The target is the UPF0250 protein KA049_00085 from Betaproteobacteria, possibly just one domain of it. The site is a patch of strands with neighbouring loops and a helix, and the binder is a nanobody.

Target sequence: MTTPNNPPSALEELMEFPCDFNLKVMGYNQPELVSEVCAIIAANCSDFDPEGNVTTRASSSAKYVALTVMMRAESKAQLDVIYQALHNHPLVKITL

Starting nanobody: QVQLQESGGGLVQAGGSLRLSCAAAGRSVSDFNIGWFRQAPGKEREFVGTMFNDDDFPYYADSVKGRFIISRDNAKNTVYLQMNSLKPEDTAVYYCAARGGDGGYLSSFDYWGQGTQVTVSS

Modelled complex:
């Protein structure tokens, strides 16, 4: 099977909006990564405040950093925009 | 554009070891970020670890760090998950996945294997 959507998480299929959502991003360990990821989220979330809602963890090689961002998800369309913007960001390697 | 097939699952005693394989066809595994995920019944899919295409040092979830080892064999076009010191809570279906160009819904991984069952008895 080479189809893109297989298998989706059961949570994704049952999401009710609005909900609290933990966005996970892994990217290059560079000083602007956190601020640029947060800017993408803030542009698409009216109530987003990074203070207290972002945690980071460096990879063992320190080449990458993993961000966990707690946000309020208002719709599937909102999340799709955020994930596409993160996917296209040059510092972002993986979103979860 | 890439097909992934997991293998190597089975029943193992707690404290034991098992190696999973993720064989790729169609494209080289070195072209992708490869991730390992697992899902136990009634739970959401959990990230296990990833190997970035431009880094030989994998990144692991805390729950498996120090026990699981991801490796890549480009000649066999395969990524491995060596699981050591297995615990009953490691019981799950394990999936490998690859990041494609457009990403998947709510993740950057587009291409998924069918999964392989790992059962750890106490």
């Amino acid at each position: 099977m080479t189809t893109p959507n297989n298998p989706p998480s059961a949570l994704e299929e049952l999401m009710e909006f609005p909900c609290d959502f933990n966005l996970k991003v892994m990217g290059y360990n560079q000083p602007e990564l956190v601020s640029e990821v947060c800017a993408i989220i803030a542009a698409n979330c009216s109530d987003f405040d990074p203070e207290g809602n972002v945690t980071t963890r460096a990879s063992s090689s320190a080449k990458y950093v993993a961000l966990t961002v707690m946000m309020r998800a208002e719709s599937k369309a909102q999340l799709d925009v955020i994930y596409q913007a993160l996917h296209n960001h040059p510092l972002v390697k993986i979103t979860l | 554009q890439v097909q992934l097939q997991e293998s190597g699952g089975g029943l193992v005693q707690a404290g034991g070891s098992l190696r999973l394989s993720c064989a790729a066809a169609g494209r080289s595994v070195s072209d992708f970020n490869i991730g390992w995920f697992r899902q136990a019944p009634g739970k959401e899919r959990e990230f296990v670890g990833t190997m970035f295409n431009d880094d030989d040092f994998p990144y692991y979830a805390d729950s498996v760090k120090g026990r699981f080892i991801i490796s890549r064999d480009n000649a066999k076009n395969t990524v491995y998950l060596q699981m050591n010191s297995l615990k009953p809570e490691d019981t799950a279906v394990y999936y490998c996945a690859a990041r494609g160009g457009d990403g998947g819904y709510l993740s950057s991984f587009d291409y998924w294997g069918q999964g392989t069952q790992v059962t750890v008895s106490s």

Every structure and outcome here is a computational prediction, not a measurement. Residues are numbered sequentially along each chain, not by an antibody scheme. Each step mutates the working design, the best nanobody so far, and is judged against it.

## Step 1

Q: Binder Asn33 (CDR1) contacts target Ile94, Asp55 (CDR2) hydrogen-bonds to target Ser61, and Tyr105 (CDR3) lies against target Glu12, Lys76 and Asp80. What does p.Asn33Lys/p.Asp55Gly/p.Tyr105Trp do?

A: It is predicted to weaken binding. No reliable pose emerges, and no single mutation can be blamed.

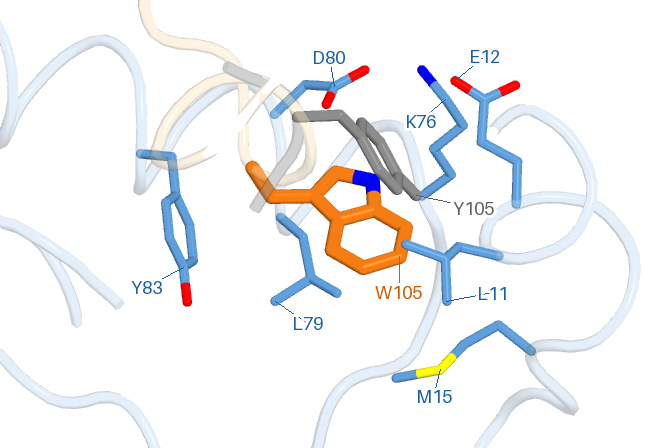
p.Tyr105Trp near target Glu12, Lys76 and Asp80, with the old side chain gray, the new one orange and target residues blue. Each close-up shows one of several predicted models, with close polar atoms joined by dashes; the text follows the consensus of the predictions, so the two can differ.

## Step 2

Q: Phe52 in CDR2 rests on target Met26, Tyr64, Lys93 and Ile94. How does p.Phe52Asn fare?

A: It ranks worse, with no trustworthy pose. A small polar amide probably cannot replace the ring on this largely hydrophobic surface.

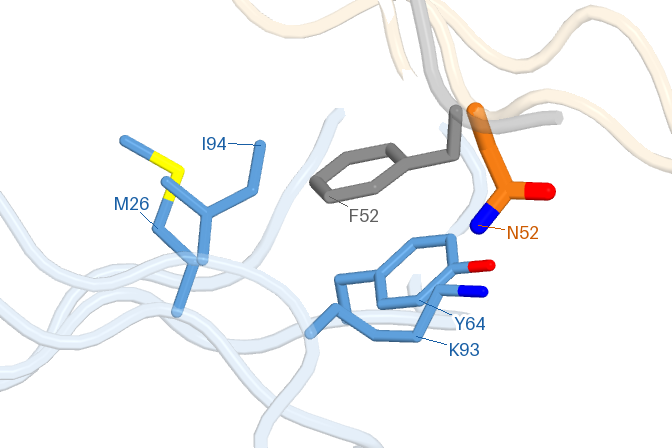
p.Phe52Asn laid onto the earlier pose, with target Met26, Tyr64, Lys93 and Ile94.

## Step 3

Q: Pro58 in CDR2 only grazes target Ser60. What follows from p.Pro58Thr?

A: It is predicted to improve binding and joins the working design. Thr58 makes no lasting contact, but binder Asp55 gains a hydrogen bond to target Tyr64 and takes over Asp54's salt bridge to target Lys63. Removing proline may let the loop settle differently.

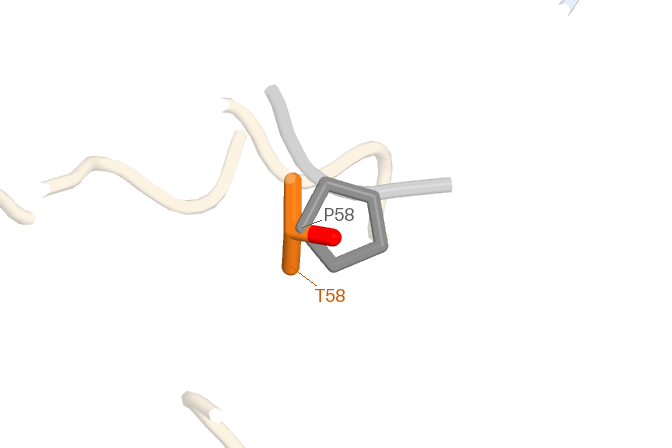
p.Pro58Thr, with no target residue close enough to draw.

## Step 4

Q: The backbone of Gly101 in CDR3 hydrogen-bonds to target His87. What about p.Gly101Asp?

A: It is predicted to be tolerated, without gain, and is not kept. The bond survives, presumably because it needs no particular side chain.

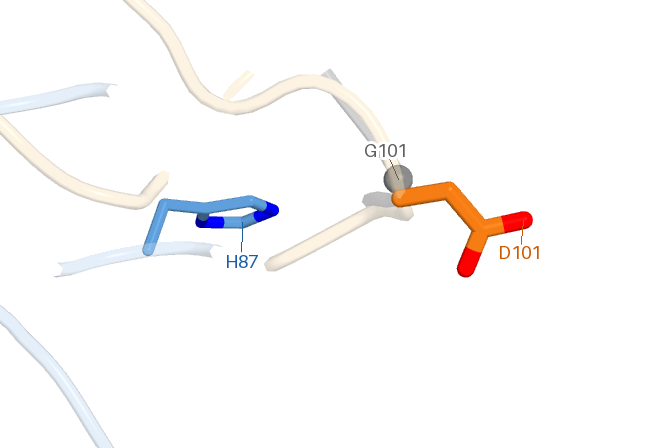
p.Gly101Asp beside target His87.

## Step 5

Q: Ser108 in CDR3 touches target Ile94 and hydrogen-bonds to target Thr95. What is the effect of p.Ser108Phe?

A: It is predicted to impair binding, and the pose becomes uncertain. Losing the serine hydroxyl may matter in this arrangement of the loop.

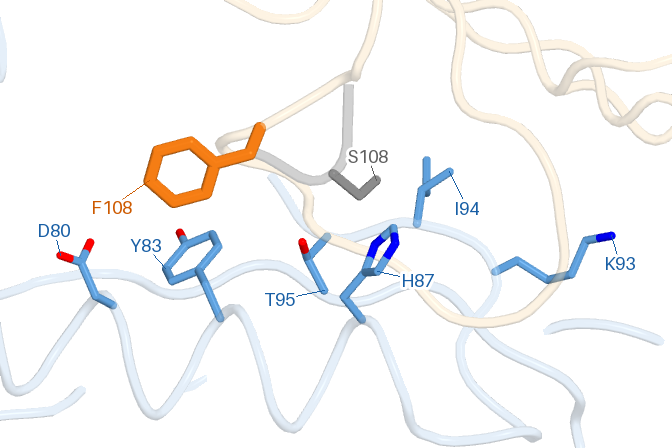
p.Ser108Phe laid onto the earlier pose, near target Tyr83, His87, Ile94 and Thr95.

## Step 6

Q: Phe109 in CDR3 leans on target Ile94. What happens with p.Phe109Pro?

A: The variant is predicted to bind more weakly. Pro109 loses contact, the pose moves, and binder Phe37 and Thr50 leave target Leu96 and Ile94. Proline's constrained backbone may reshape CDR3.

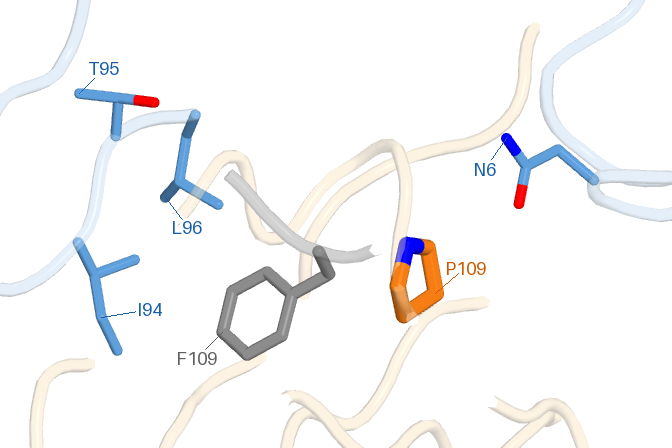
p.Phe109Pro with target Ile94, Thr95 and Leu96.

## Step 7

Q: Ser107 in CDR3 brushes target Tyr83, Thr95 and Leu96. How does p.Ser107Gly compare?

A: It ranks worse. Gly107 only skims target His87, with which binder Arg99 and Gly100 lose contacts. Glycine may loosen the loop.

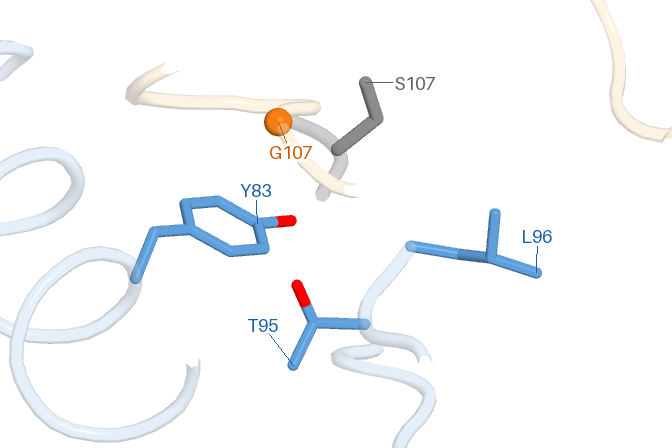
p.Ser107Gly with target Tyr83, Thr95 and Leu96.

## Step 8

Q: Phe57 in CDR2 sits against target Ser59 and Tyr64. What does p.Phe57Asp bring?

A: It is predicted to strengthen binding greatly and is carried forward. In a shifted pose, Asp57 hydrogen-bonds to target Ser59 and the backbone of target Ser60, Ser61 and Lys63. Binder Thr58 also pairs its backbone with target Ser60. A carboxylate can accept bonds from backbone NH groups, which likely suits this polar loop far better than a phenyl ring.

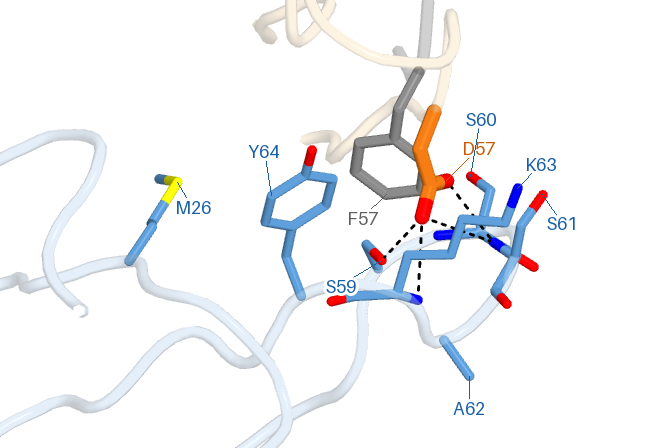
p.Phe57Asp at the target loop containing Ser59, Ser60, Ser61 and Lys63.

## Step 9

Q: Binder Phe52 covers target Met26, Tyr64, Lys93 and Ile94, Tyr59 (CDR2) contacts target Met26 and hydrogen-bonds to target Arg57, and Ser108 bonds to target Thr95. How does p.Phe52Leu/p.Tyr59Gln/p.Ser108Tyr fare?

A: It ranks far worse. The pose changes: Leu52 misses target Met26 and Ile94, Gln59 lacks the hydrogen bond, and Tyr108 lies on target Tyr83. Thinner packing over the strands is a plausible cause, though no mutation is isolated.

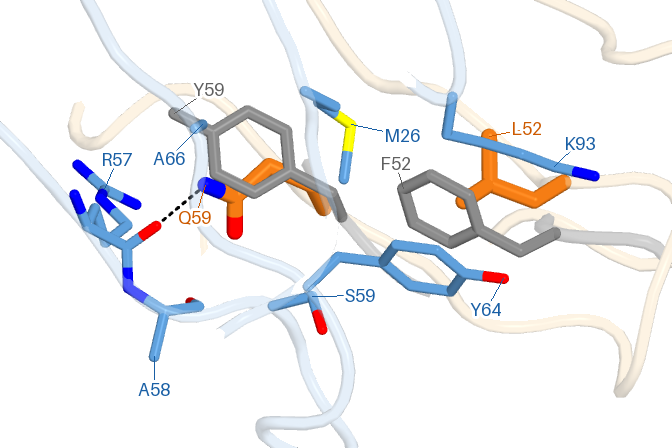
p.Phe52Leu/p.Tyr59Gln with target Met26, Arg57, Tyr64 and Lys93.

## Step 10

Q: Binder Asn33 and Phe52 both touch target Ile94, and Thr58 hydrogen-bonds to target Ser60. What comes of p.Asn33Arg/p.Phe52Tyr/p.Thr58His?

A: It is predicted to be highly damaging, and no dependable pose is found. All three side chains grow, so crowding is possible, but their effects cannot be separated.

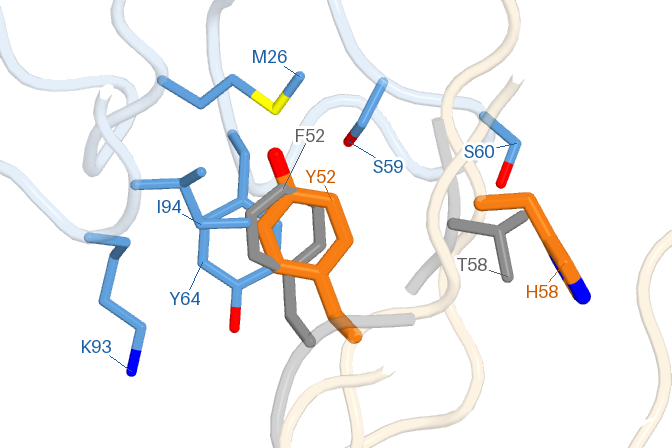
p.Phe52Tyr/p.Thr58His with target Met26, Ser60, Tyr64 and Ile94.

## Step 11

Q: In CDR3, Gly104 has no stable contact, Phe109 rests on target Ile94 and Leu96, and Tyr111 grazes target Asn5. What does p.Gly104Lys/p.Phe109Gln/p.Tyr111Phe do?

A: It ranks about the same and is set aside. In an altered pose, Lys104 reaches target His87, Gln109 loses contact and Phe111 skims target Pro4. Gains may offset losses, or the ring at 109 may be dispensable.

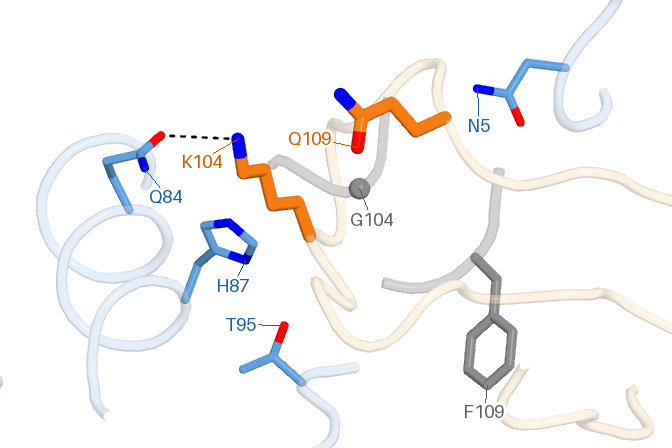
p.Gly104Lys/p.Phe109Gln near target His87 and Thr95, with the old binder laid onto the new pose.

## Step 12

Q: Binder Asp55 lies against target Lys63 and Tyr64, hydrogen-bonding to the latter. What is expected of p.Asp55Phe?

A: It is predicted to bind much more weakly. Phe55 touches both residues but cannot form the hydrogen bond. Losing a negative charge beside the lysine probably adds to the cost.

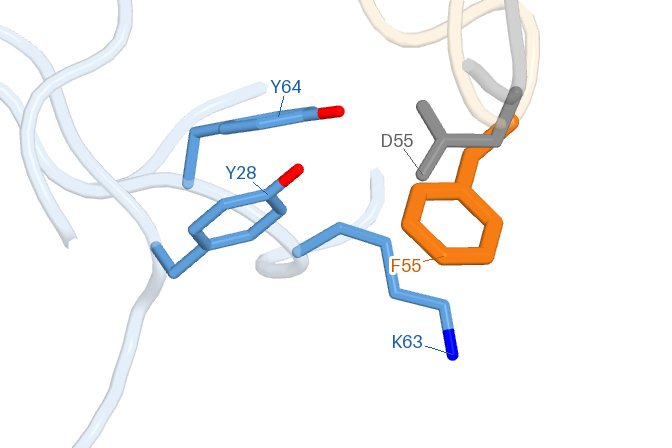
p.Asp55Phe with target Tyr28, Lys63 and Tyr64.

## Step 13

Q: Thr50 in CDR2 contacts target Ile94. How does p.Thr50Tyr turn out?

A: It is predicted to impair binding severely. Tyr50 adds contact with target Met26, but binder Phe52 leaves target Ile94, and binder Asn53 and Asp54 lose hydrogen bonds to target Lys93 and Tyr28. The large ring seems to displace its neighbours.

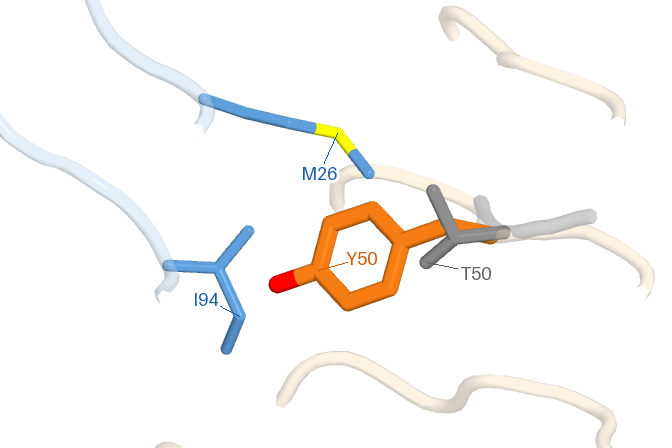
p.Thr50Tyr with target Met26 and Ile94.

## Step 14

Q: Binder Gly104 makes no lasting contact with the target. What about p.Gly104Leu?

A: The ranking is essentially unchanged, and the working design stays. Leu104 finds no stable partner either, so its hydrophobic surface apparently goes unused.

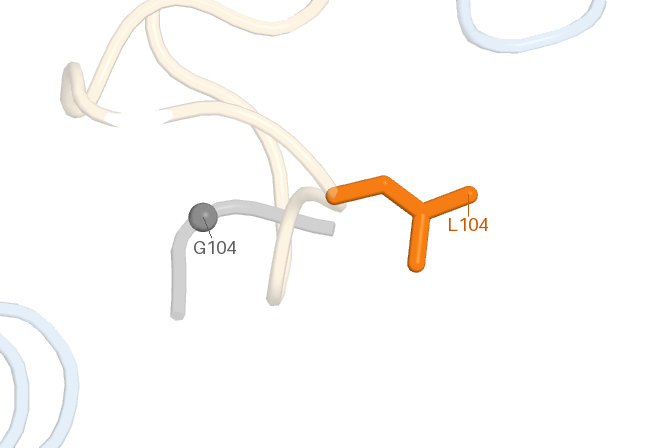
p.Gly104Leu, with the old binder laid onto the new pose and no target residue close enough to draw.

## Step 15

Q: Asp54 in CDR2 hydrogen-bonds to target Tyr28 and forms a salt bridge with target Lys93. What does p.Asp54Ser do?

A: It is predicted to be neutral and is not adopted. Ser54 bonds to target Tyr64 instead, which may compensate for the lost interactions.

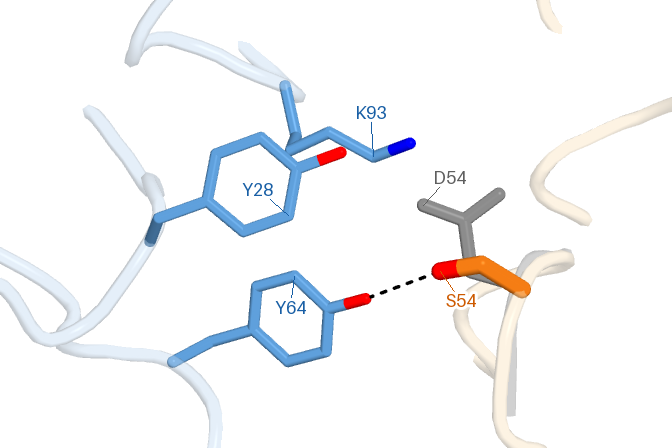
p.Asp54Ser with target Tyr28, Tyr64 and Lys93.

## Step 16

Q: Binder Asp55 still contacts target Lys63 and bonds to target Tyr64. How does p.Asp55Tyr compare?

A: It is predicted to weaken binding. Despite its hydroxyl, Tyr55 holds no steady contact. Together with step 12, this suggests that the spot prefers a small acid to a ring.

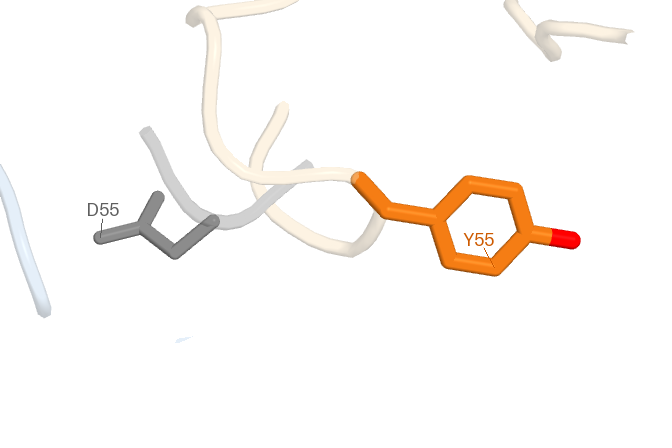
p.Asp55Tyr, with the old binder laid onto the new pose and no target residue close enough to draw.

## Step 17

Q: In CDR3, Arg99 hydrogen-bonds to target His87 and Lys93, Ser108 bonds to target Thr95, and Tyr111 brushes target Asn5. What follows from p.Arg99Ala/p.Ser108Tyr/p.Tyr111Ile?

A: It is predicted to be advantageous and becomes the working design. The pose shifts, leaving Ala99 and Ile111 without steady contacts. Tyr108 settles on target His87, binder Tyr105 reaches target Asn88, and binder Ser107 meets target Ile94 and pairs with the Thr95 backbone. Removing arginine may make room for a ring at 108, unlike in steps 5 and 9, but the credit belongs to the combination.

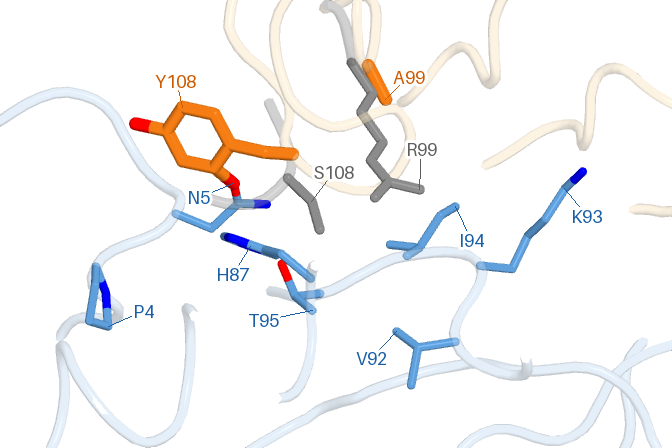
p.Arg99Ala/p.Ser108Tyr near target His87, Lys93, Ile94 and Thr95.

## What the target wants

The best design carries p.Phe57Asp/p.Pro58Thr/p.Arg99Ala/p.Ser108Tyr/p.Tyr111Ile. It ranks far better than the start, with a confidently predicted interface.

Final nanobody: QVQLQESGGGLVQAGGSLRLSCAAAGRSVSDFNIGWFRQAPGKEREFVGTMFNDDDDTYYADSVKGRFIISRDNAKNTVYLQMNSLKPEDTAVYYCAAAGGDGGYLSYFDIWGQGTQVTVSS

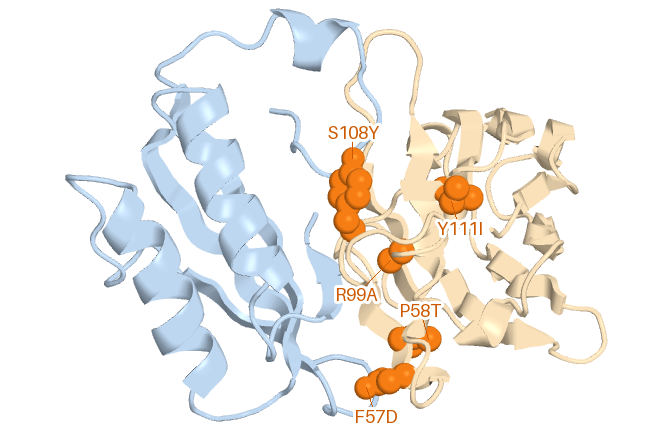
The final complex, with the target pale blue, the binder pale orange and the changed side chains as orange spheres.

The predictions favor polar partners for the target loop from Ser59 to Lys63, above all binder Asp57, supported by Thr58. They also favor Asp55 beside target Lys63 and Tyr64, while binder position 54 accepts aspartate or serine.

On the strands, they favor keeping Phe52 over target Met26 and Ile94, with a compact Thr50 beside it. Binder Phe37 and Phe47 cover target Leu96, and Tyr59 reaches target Arg57, though none of these three is tested alone. In CDR3, the preferred arrangement places Ser107 along target Thr95 and Tyr108 on target His87, together with Ala99 and Ile111. The changes at binder positions 101 and 104 offer no gain.

The predictions argue against aromatic rings at binder positions 50, 55 and 57, asparagine at 52, glycine at 107, proline at 58 or 109, and phenylalanine introduced alone at 108.